# A nanobody against a loop-rich face of an RsiV family protein

The surface covered by the nanobody consisted mostly of loops, with a little helix at one edge. It belonged to an RsiV family protein from Eubacteriales, and it offered a polar stretch with accessible backbone beside a patch of aromatic, proline and valine side chains.

Target sequence: QLNLPIFFKDSRYIRAISDNIKEQMRNQIKKDDTKSYFIDQDKDSPVKDFESINKYQDFYFNKNGNLVISFDEYEVAPGYMGAVEFVIPNKVIKRLR

Starting nanobody (VHH) sequence: QVQLQESGGGLVQPGGSLRLSCSASGSSGIIYSIGWYRQALGKQRELVANIFSSGRIPYIDSVKGRFTISRDNAKNMVYLQMNSLKPEDTAVYFCNADLLVRGTTVYFAGYWGQGTQVTVSS

Structure prediction before any mutation:
């Protein structure tokens, strides 16, 4: 499987994608308080916050050509959220490709 | 291992109340979250209410104002007070806990009770 760095010439893609994912998570929680992700937790939390993807992150491109980042169950959210995906808007990454 | 046992289900008329209880026993890990799910006949299991270790307590919209989840840490009990029950609340109600378990690494383990039937019938 191809890894993310093959598609980017600028290493800042990791922060750009990660920040966008966290923004999407916060927006989902604002709209539906039953959504839960490991972000913005109290410092006493036994689970580390999601901070960043890495270059080995699971991903694919959807039929519209948008990058989709995929996380396994429990990776960034409690079990009831299941596995989760985030579509990355092209504007977030287009200057980094 | 953690074992979860639900009780308090039954048959009730619309507008009535029930209080479900979930006892948690065993010694394992840290409870990250504990709460209630339900599954109506022919439907997918859905969240009802959850208590996170942070103290955050989300409810699904259809039960807000009618159901209250609470926890008694001294007794290792979680309760779901269900008021103003409607036929749409008819389901098997499950207690669920996500625990962080210490092994070679720290990992999540999910535990489910066997469920208790709630029937709201007119």
């Amino acid at each position: 499987q191809l890894n993310l760095p093959i598609f980017f010439k600028d290493s800042r893609y990791i922060r750009a994608i990660s920040d966008n994912i966290k923004e999407q998570m916060r927006n989902q929680i604002k709209k539906d308080d039953t959504k839960s992700y490991f972000i913005d937790q109290d410092k006493d939390s036994p689970v580390k916050d999601f901070e960043s993807i890495n270059k080995y992150q699971d991903f694919y491109f959807n039929k519209n050509g948008n990058l989709v980042i995929s996380f396994d169950e429990y990776e960034v959210a409690p079990g009831y959220m299941g596995a989760v995906e985030f579509v990355i808007p092209n504007k977030v990454i287009k200057r980094l490709r | 291992q953690v074992q979860l046992q639900e009780s308090g289900g039954g048959l009730v008329q619309p507008g009535g109340s029930l209080r479900l209880s979930c006892s948690a026993s065993g010694s394992s890990g840290i409870i990250y979250s504990i709460g209630w799910y339900r599954q109506a006949l022919g439907k997918q299991r859905e969240l009802v209410a959850n208590i996170f270790s942070s103290g955050r307590i989300p409810y699904i919209d259809s039960v807000k104002g009618r159901f209250t989840i609470s926890r008694d840490n001294a007794k290792n009990m979680v309760y779901l007070q269900m008021n103003s029950l409607k036929p749409e609340d008819t389901a098997v109600y499950f207690c669920n806990a996500d625990l962080l378990v210490r092994g070679t690494t720290v990992y999540f383990a999910g535990y489910w009770g066997q469920g208790t039937q709630v029937t709201v019938s007119s």

Numbering ran sequentially along each chain, with no antibody scheme applied. All structures and binding effects were computed rather than measured, and may be mistaken.

In the starting model, the binder's CDR2 met the polar stretch. Its R56 hydrogen-bonded to target S36 and the backbone of D33 and K35, its P58 rested on target T34, and its F52 lay against target S36, P78 and Y80. From the framework, K64 formed a salt bridge with target D33, L47 touched target T34, and Y37 met target Y80.

The other binder loops covered the hydrophobic patch. Y32 in CDR1 sat against target F38, V47 and P78 and hydrogen-bonded to Q41. In CDR3, L100 contacted target P46 and V47, F108 covered target F38, V47 and Y74, and D98 engaged target Y74 and G79. Each variant was compared with the parent sequence, meaning the best design at that point.

## CDR2 and the polar loop

The variant with R56Y in CDR2 and D98L in CDR3 was predicted to bind far less tightly than the parent sequence. Binder R56 had bonded to the target's D33 to S36 loop, and binder D98 to target Y74 and the G79 backbone. Tyrosine cannot reproduce arginine's spread of hydrogen-bond donors, and a leucine side chain forms no hydrogen bonds, so either change could have been responsible. The variant could not be placed reliably on the target, leaving its contacts unknown.

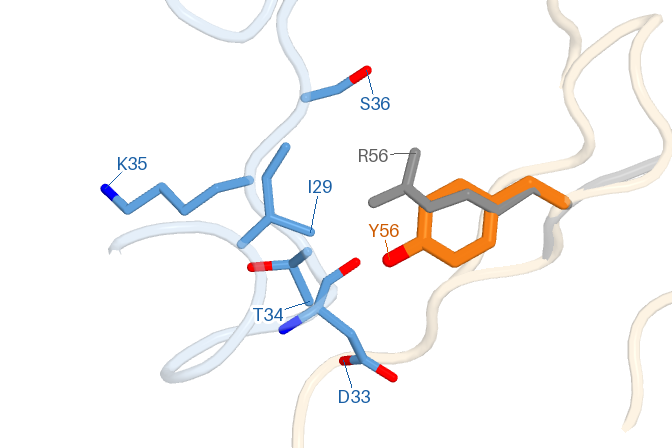
R56Y near target D33, K35 and S36, with the variant laid onto the parent's pose, the old side chain in gray, the new one in orange and target residues in blue. Only one of the repeated predictions is pictured each time, with dashes for its possible hydrogen bonds; the discussion ignores those that don't recur across predictions.

When R56H and P58K were introduced into CDR2, the prediction was much looser binding. Histidine may have been too short to reach the target backbone as arginine had, while lysine put a flexible, charged chain where proline had rested on target T34. No dependable model of the complex emerged to distinguish these possibilities.

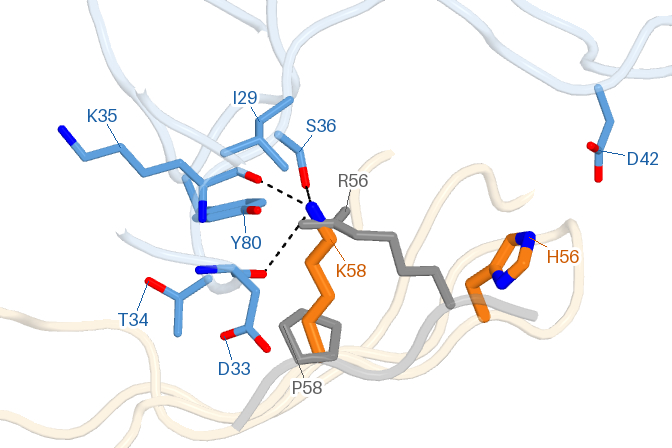
R56H and P58K with target D33 to S36, D42 and Y80.

As for R56G with P58L, the binder ended up with worse predicted binding. Glycine removed the side chain that had bonded to the polar loop, and leucine replaced the rigid ring beside target T34. Lost hydrogen bonds and a more mobile CDR2 were plausible causes, although the binding geometry was uncertain.

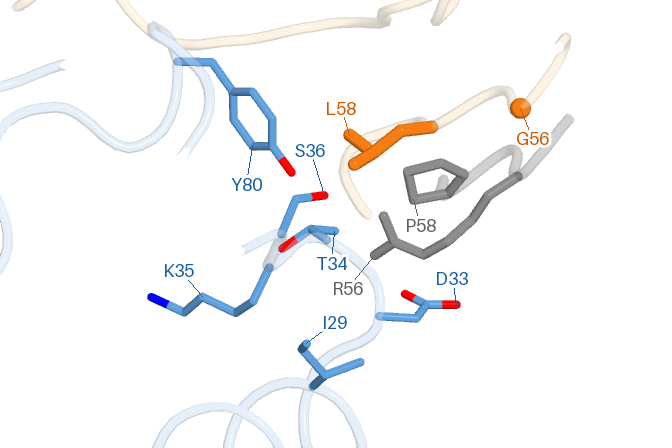
R56G and P58L with target D33 to S36 and Y80.

The variant pairing S53I with R56S, both in CDR2, was expected to hold the target less tightly than the parent sequence. Binder S53 had only grazed target P46, so shortening residue 56 put more of the existing interface at risk. Without a trustworthy placement or a separate test, the effect of the isoleucine remained unknown. The starting design stayed as the parent.

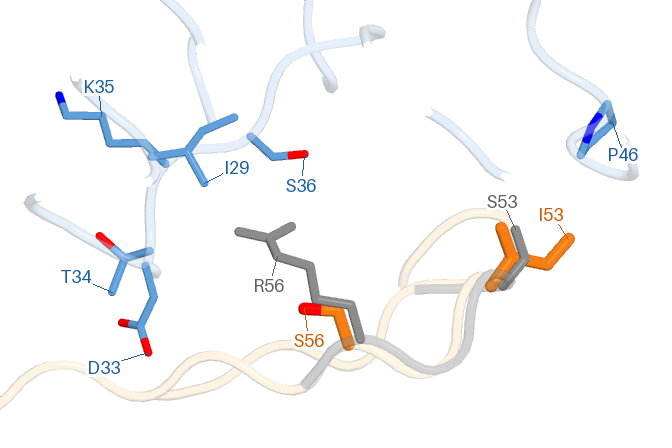
S53I and R56S with target P46 and the D33 to S36 loop.

## CDR3 and the aromatic patch

Introducing F108W into CDR3 left predicted binding about level. Tryptophan covered target F38, V47 and Y74, just as phenylalanine had. The larger ring apparently fitted but found no additional partner, and the substitution was not kept.

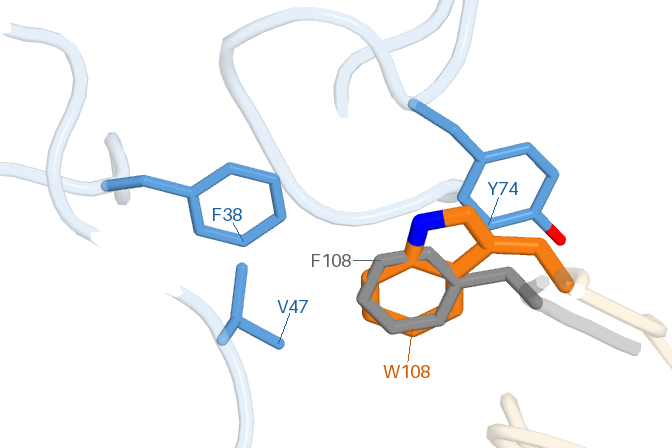
F108W with target F38, V47 and Y74.

With D98F in CDR3, the binder came out far worse in computed binding. Aspartate had lain against target Y74 while hydrogen-bonding to it and to the G79 backbone. Phenylalanine might in principle stack on a tyrosine, but it gave up those bonds and added bulk, and no convincing complex resulted. This suggested a need for a compact hydrogen-bond acceptor, consistent with the earlier variant containing D98L.

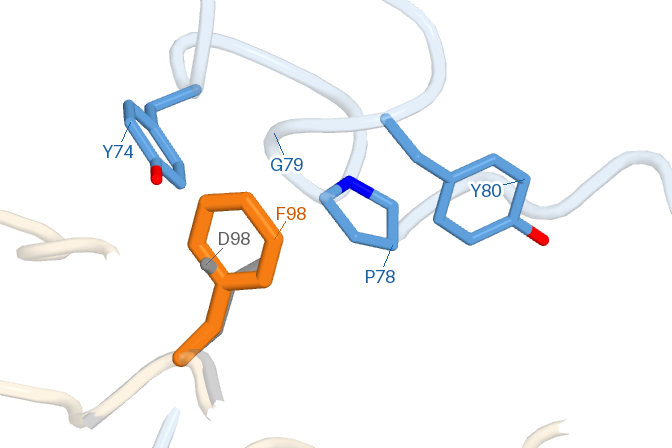
D98F, laid onto the parent's pose, with target Y74, P78, G79 and Y80.

Taken together, R56K in CDR2 and F108Y in CDR3 were predicted to weaken binding greatly. Both were conservative: lysine retained the positive charge beside the polar loop, and tyrosine retained the ring that had faced target F38, V47 and Y74. The variant had no well-defined position on the target, and this pair alone could not show which substitution mattered.

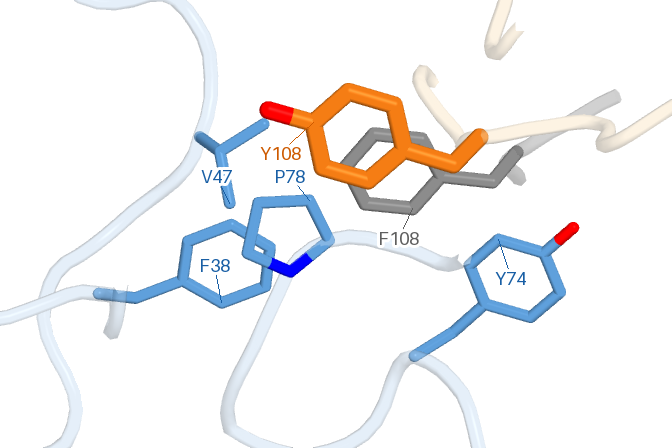
F108Y with target F38, V47, Y74 and P78.

When F108G was introduced, modelled binding loosened. Glycine removed the entire ring that had covered target F38, V47 and Y74. Although the new arrangement was unresolved, an uncovered hydrophobic patch and a floppier CDR3 were reasonable explanations.

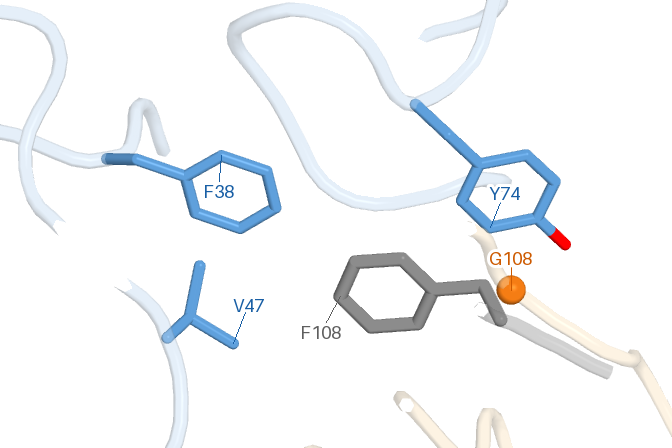
F108G with target F38, V47 and Y74.

As for F108Y by itself, the binder ended up with far worse predicted binding and no reliable placement. The only addition was a hydroxyl on the ring facing target F38, V47 and Y74. Since the bulkier tryptophan had been tolerated, the polarity or position of that hydroxyl seemed a likelier problem than overall size. F108Y was also sufficient to account for the earlier loss alongside R56K.

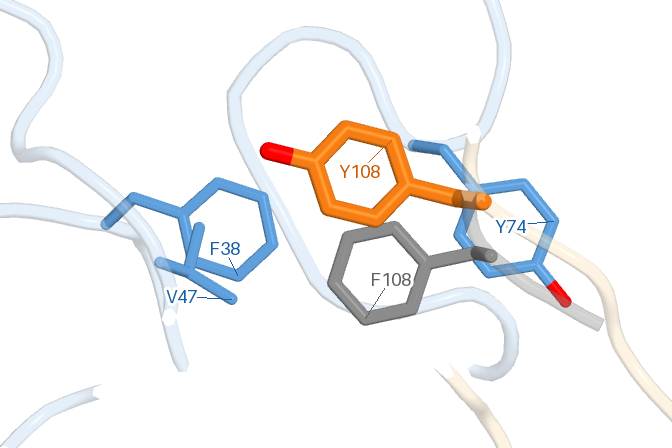
F108Y beside target F38, V47 and Y74.

## Around target P46

Taken alone, the CDR2 substitution S53L was predicted to make the binder hold more tightly than the parent sequence. Serine had scarcely reached target P46, whereas leucine settled against it. A proline ring presents a nonpolar face, which probably suited the longer hydrocarbon side chain. S53L was carried forward into the new parent.

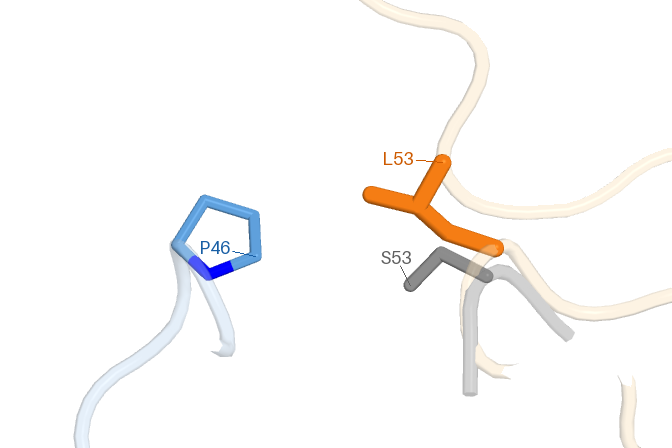
S53L with target P46.

Introducing L100M and G110I into CDR3 gave much looser computed binding. Binder L100 had contacted target P46 and V47, while G110 had just brushed target Y74. Methionine may have fitted less snugly than leucine, or isoleucine may have crowded a site that previously held no side chain. The modelled complex was too uncertain to decide, and neither change was kept.

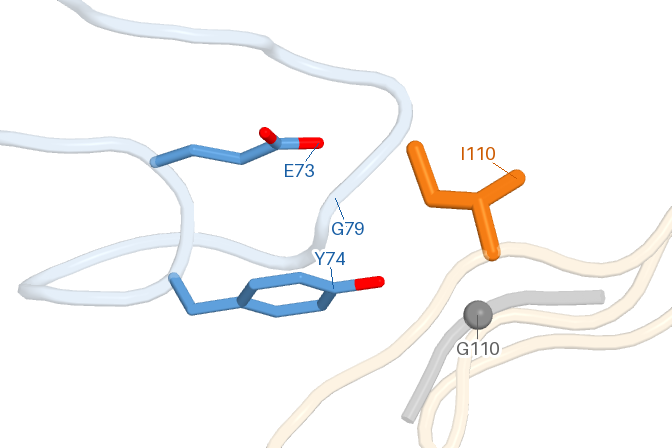
G110I with target E73, Y74 and G79.

## Across the polar loop and the hydrophobic patch

With F52L and R56K in CDR2, the binder ended up binding better in the prediction. Lysine preserved the hydrogen bonds to target S36 and the D33 and K35 backbone, suggesting that another long, positively charged donor could serve there. Leucine stayed against target P78 and Y80 but no longer reached S36.

Elsewhere, binder P58 gained contact with target Y80. Binder L47 left target T34, and the hydrogen bonds from binder Y32 to target Q41 and from binder D98 to the target G79 backbone disappeared. These shifts did not clearly explain the gain, and neither substitution could be credited alone. Both joined S53L in the parent sequence.

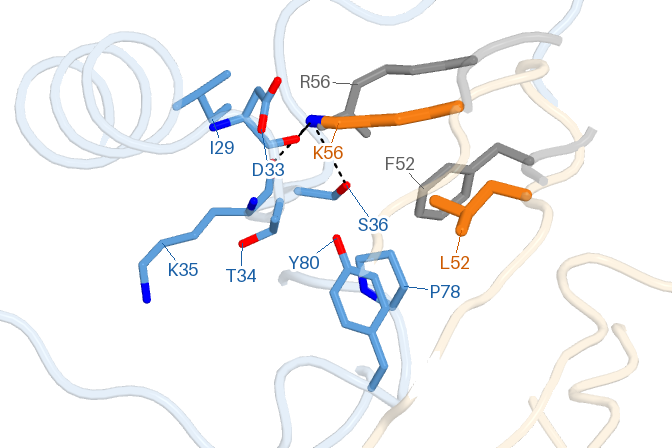
F52L and R56K with target D33 to S36, P78 and Y80.

The variant with I30V in CDR1 and F108W in CDR3 was expected to bind less tightly than this parent. Residue 30 remained at the fringe of target P46, and tryptophan again covered target F38, V47 and Y74. The hydrogen bonds to target Q41 and G79 returned, while binder P58 lost target Y80, so restoring those bonds did not ensure an improvement. F108W had been neutral in an earlier background, which left either I30V or the changed context as a possible cause. The pair was dropped.

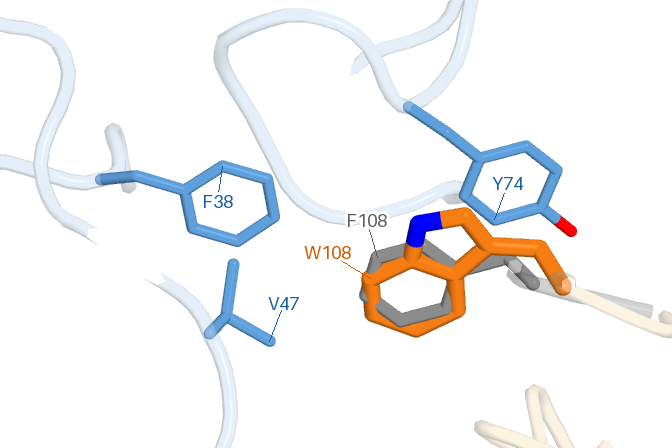
F108W beside target F38, V47 and Y74.

When F108L and G110V were introduced into CDR3, predicted binding fell sharply and no credible complex was obtained. Leucine remained hydrophobic but lacked the flat ring that had spanned target F38, V47 and Y74. Valine added a branched side chain close to target Y74. This echoed the variant containing G110I, although neither had changed position 110 in isolation.

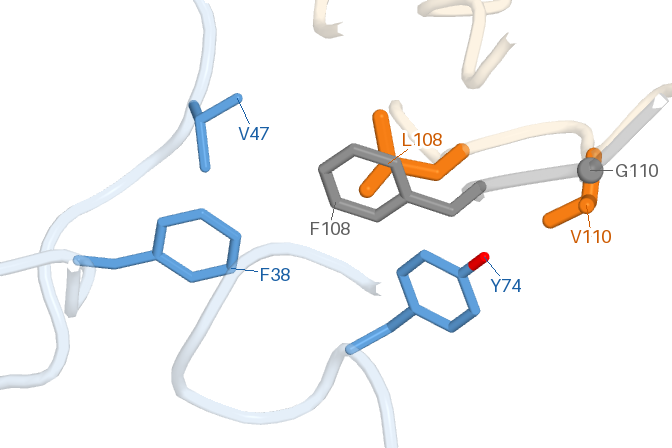
F108L and G110V with target F38, V47 and Y74.

As for P58K in CDR2 with F108W in CDR3, computed binding ended up far worse, and the parent was retained. Binder P58 had been lying against target T34 and Y80, and the new contacts could not be established. Both variants containing P58K had fared very poorly, suggesting that a charge was unwelcome there, but each also carried another substitution.

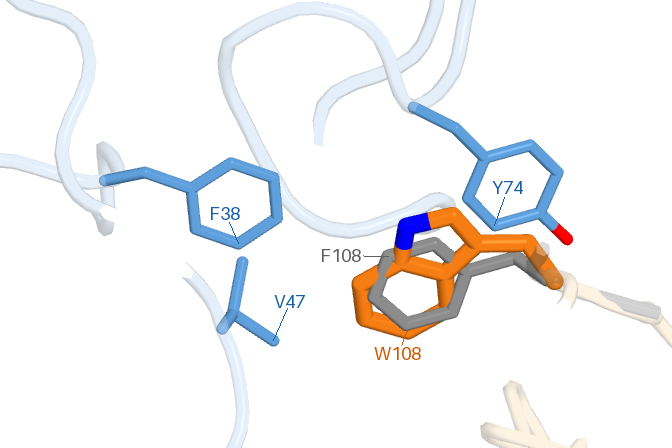
F108W shown with target F38, V47 and Y74.

Taken together, P58V in CDR2 and V106P in CDR3 were predicted to tighten binding. Valine kept the contacts with target T34 and Y80, as a compact nonpolar residue might, and binder D98 regained its hydrogen bond to the target G79 backbone. Residue 106 had no persistent target contact before or after. Proline there may have stiffened CDR3, but its contribution could not be separated from that of P58V. Both substitutions entered the parent sequence.

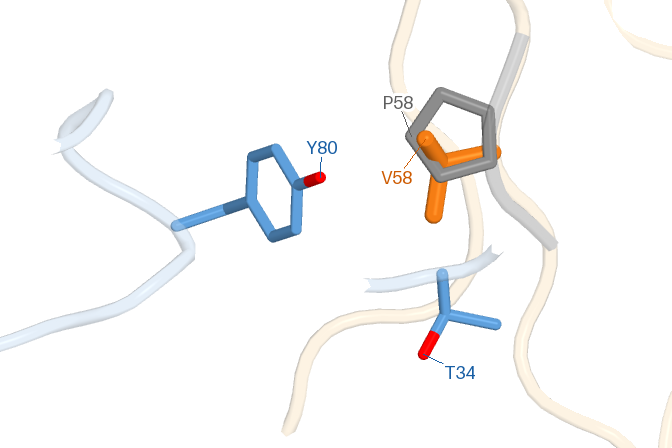
P58V with target T34 and Y80.

Introducing Y32W in CDR1 and L52D in CDR2 led to looser modelled binding. Tryptophan retained the contacts of tyrosine with target F38, V47 and P78. Leucine 52 had rested on target P78, whereas aspartate found no lasting partner. Placing a charge beside that nonpolar ring seemed the likelier cause, though Y32W could not be cleared. Neither was adopted.

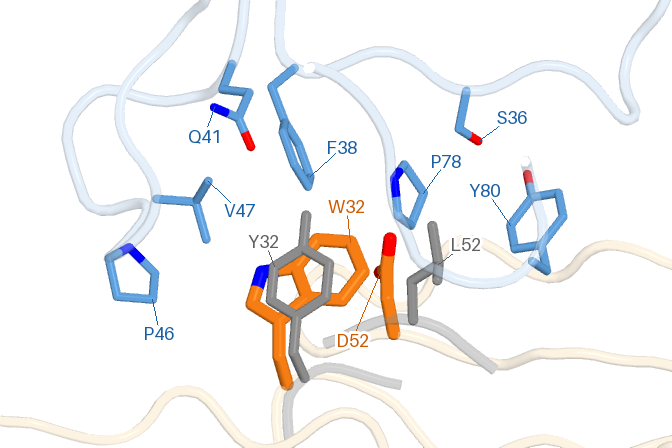
Y32W and L52D with target residues including F38, V47, P78 and Y80.

## The whole interface

The best design overall carried F52L, S53L, R56K, P58V and V106P. It was predicted to bind far better than the starting nanobody, with moderate confidence in the modelled interface.

Final sequence: QVQLQESGGGLVQPGGSLRLSCSASGSSGIIYSIGWYRQALGKQRELVANILLSGKIVYIDSVKGRFTISRDNAKNMVYLQMNSLKPEDTAVYFCNADLLVRGTTPYFAGYWGQGTQVTVSS

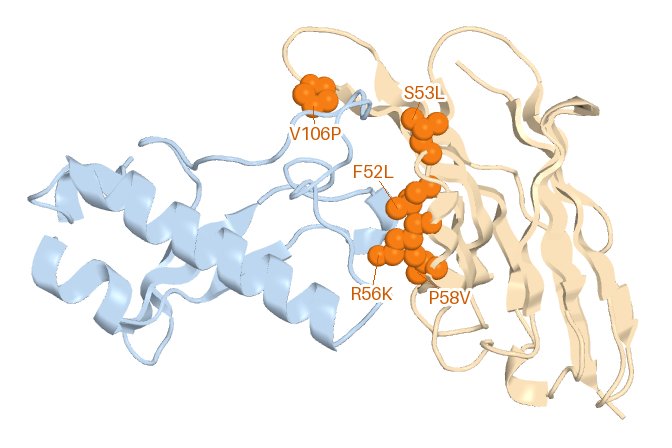
The final complex, with the target in pale blue, the binder in pale orange and the side chains that differ from the start as orange spheres.

At the target's polar loop, the predictions favored a long, positively charged donor at binder position 56, either lysine or arginine, to reach target S36 and the D33 and K35 backbone. Variants with other residues there all lost ground, though always with a second substitution. Binder K64, never varied, supplied a salt bridge to target D33. At the other polar anchor, aspartate was favored at binder position 98 for bonding to target Y74 and G79.

Around these anchors, the predictions favored nonpolar side chains of suitable shape: leucine at 53 against target P46, leucine at 52 against target P78, and compact valine or proline at 58 against target T34 and Y80. Phenylalanine at 108 suited target F38, V47 and Y74, with tryptophan at best its equal. Binder Y32 and L100 completed the cover over that patch, framework Y37 and L47 met target Y80 in the final model, and proline was accommodated away from the contact surface at binder position 106.

The clearest things to avoid, according to the predictions, were tyrosine or glycine at binder position 108 and a bulky hydrophobic residue at 98. Evidence from paired substitutions also argued, less firmly, against lysine at 58, aspartate at 52 and branched side chains in place of glycine at 110.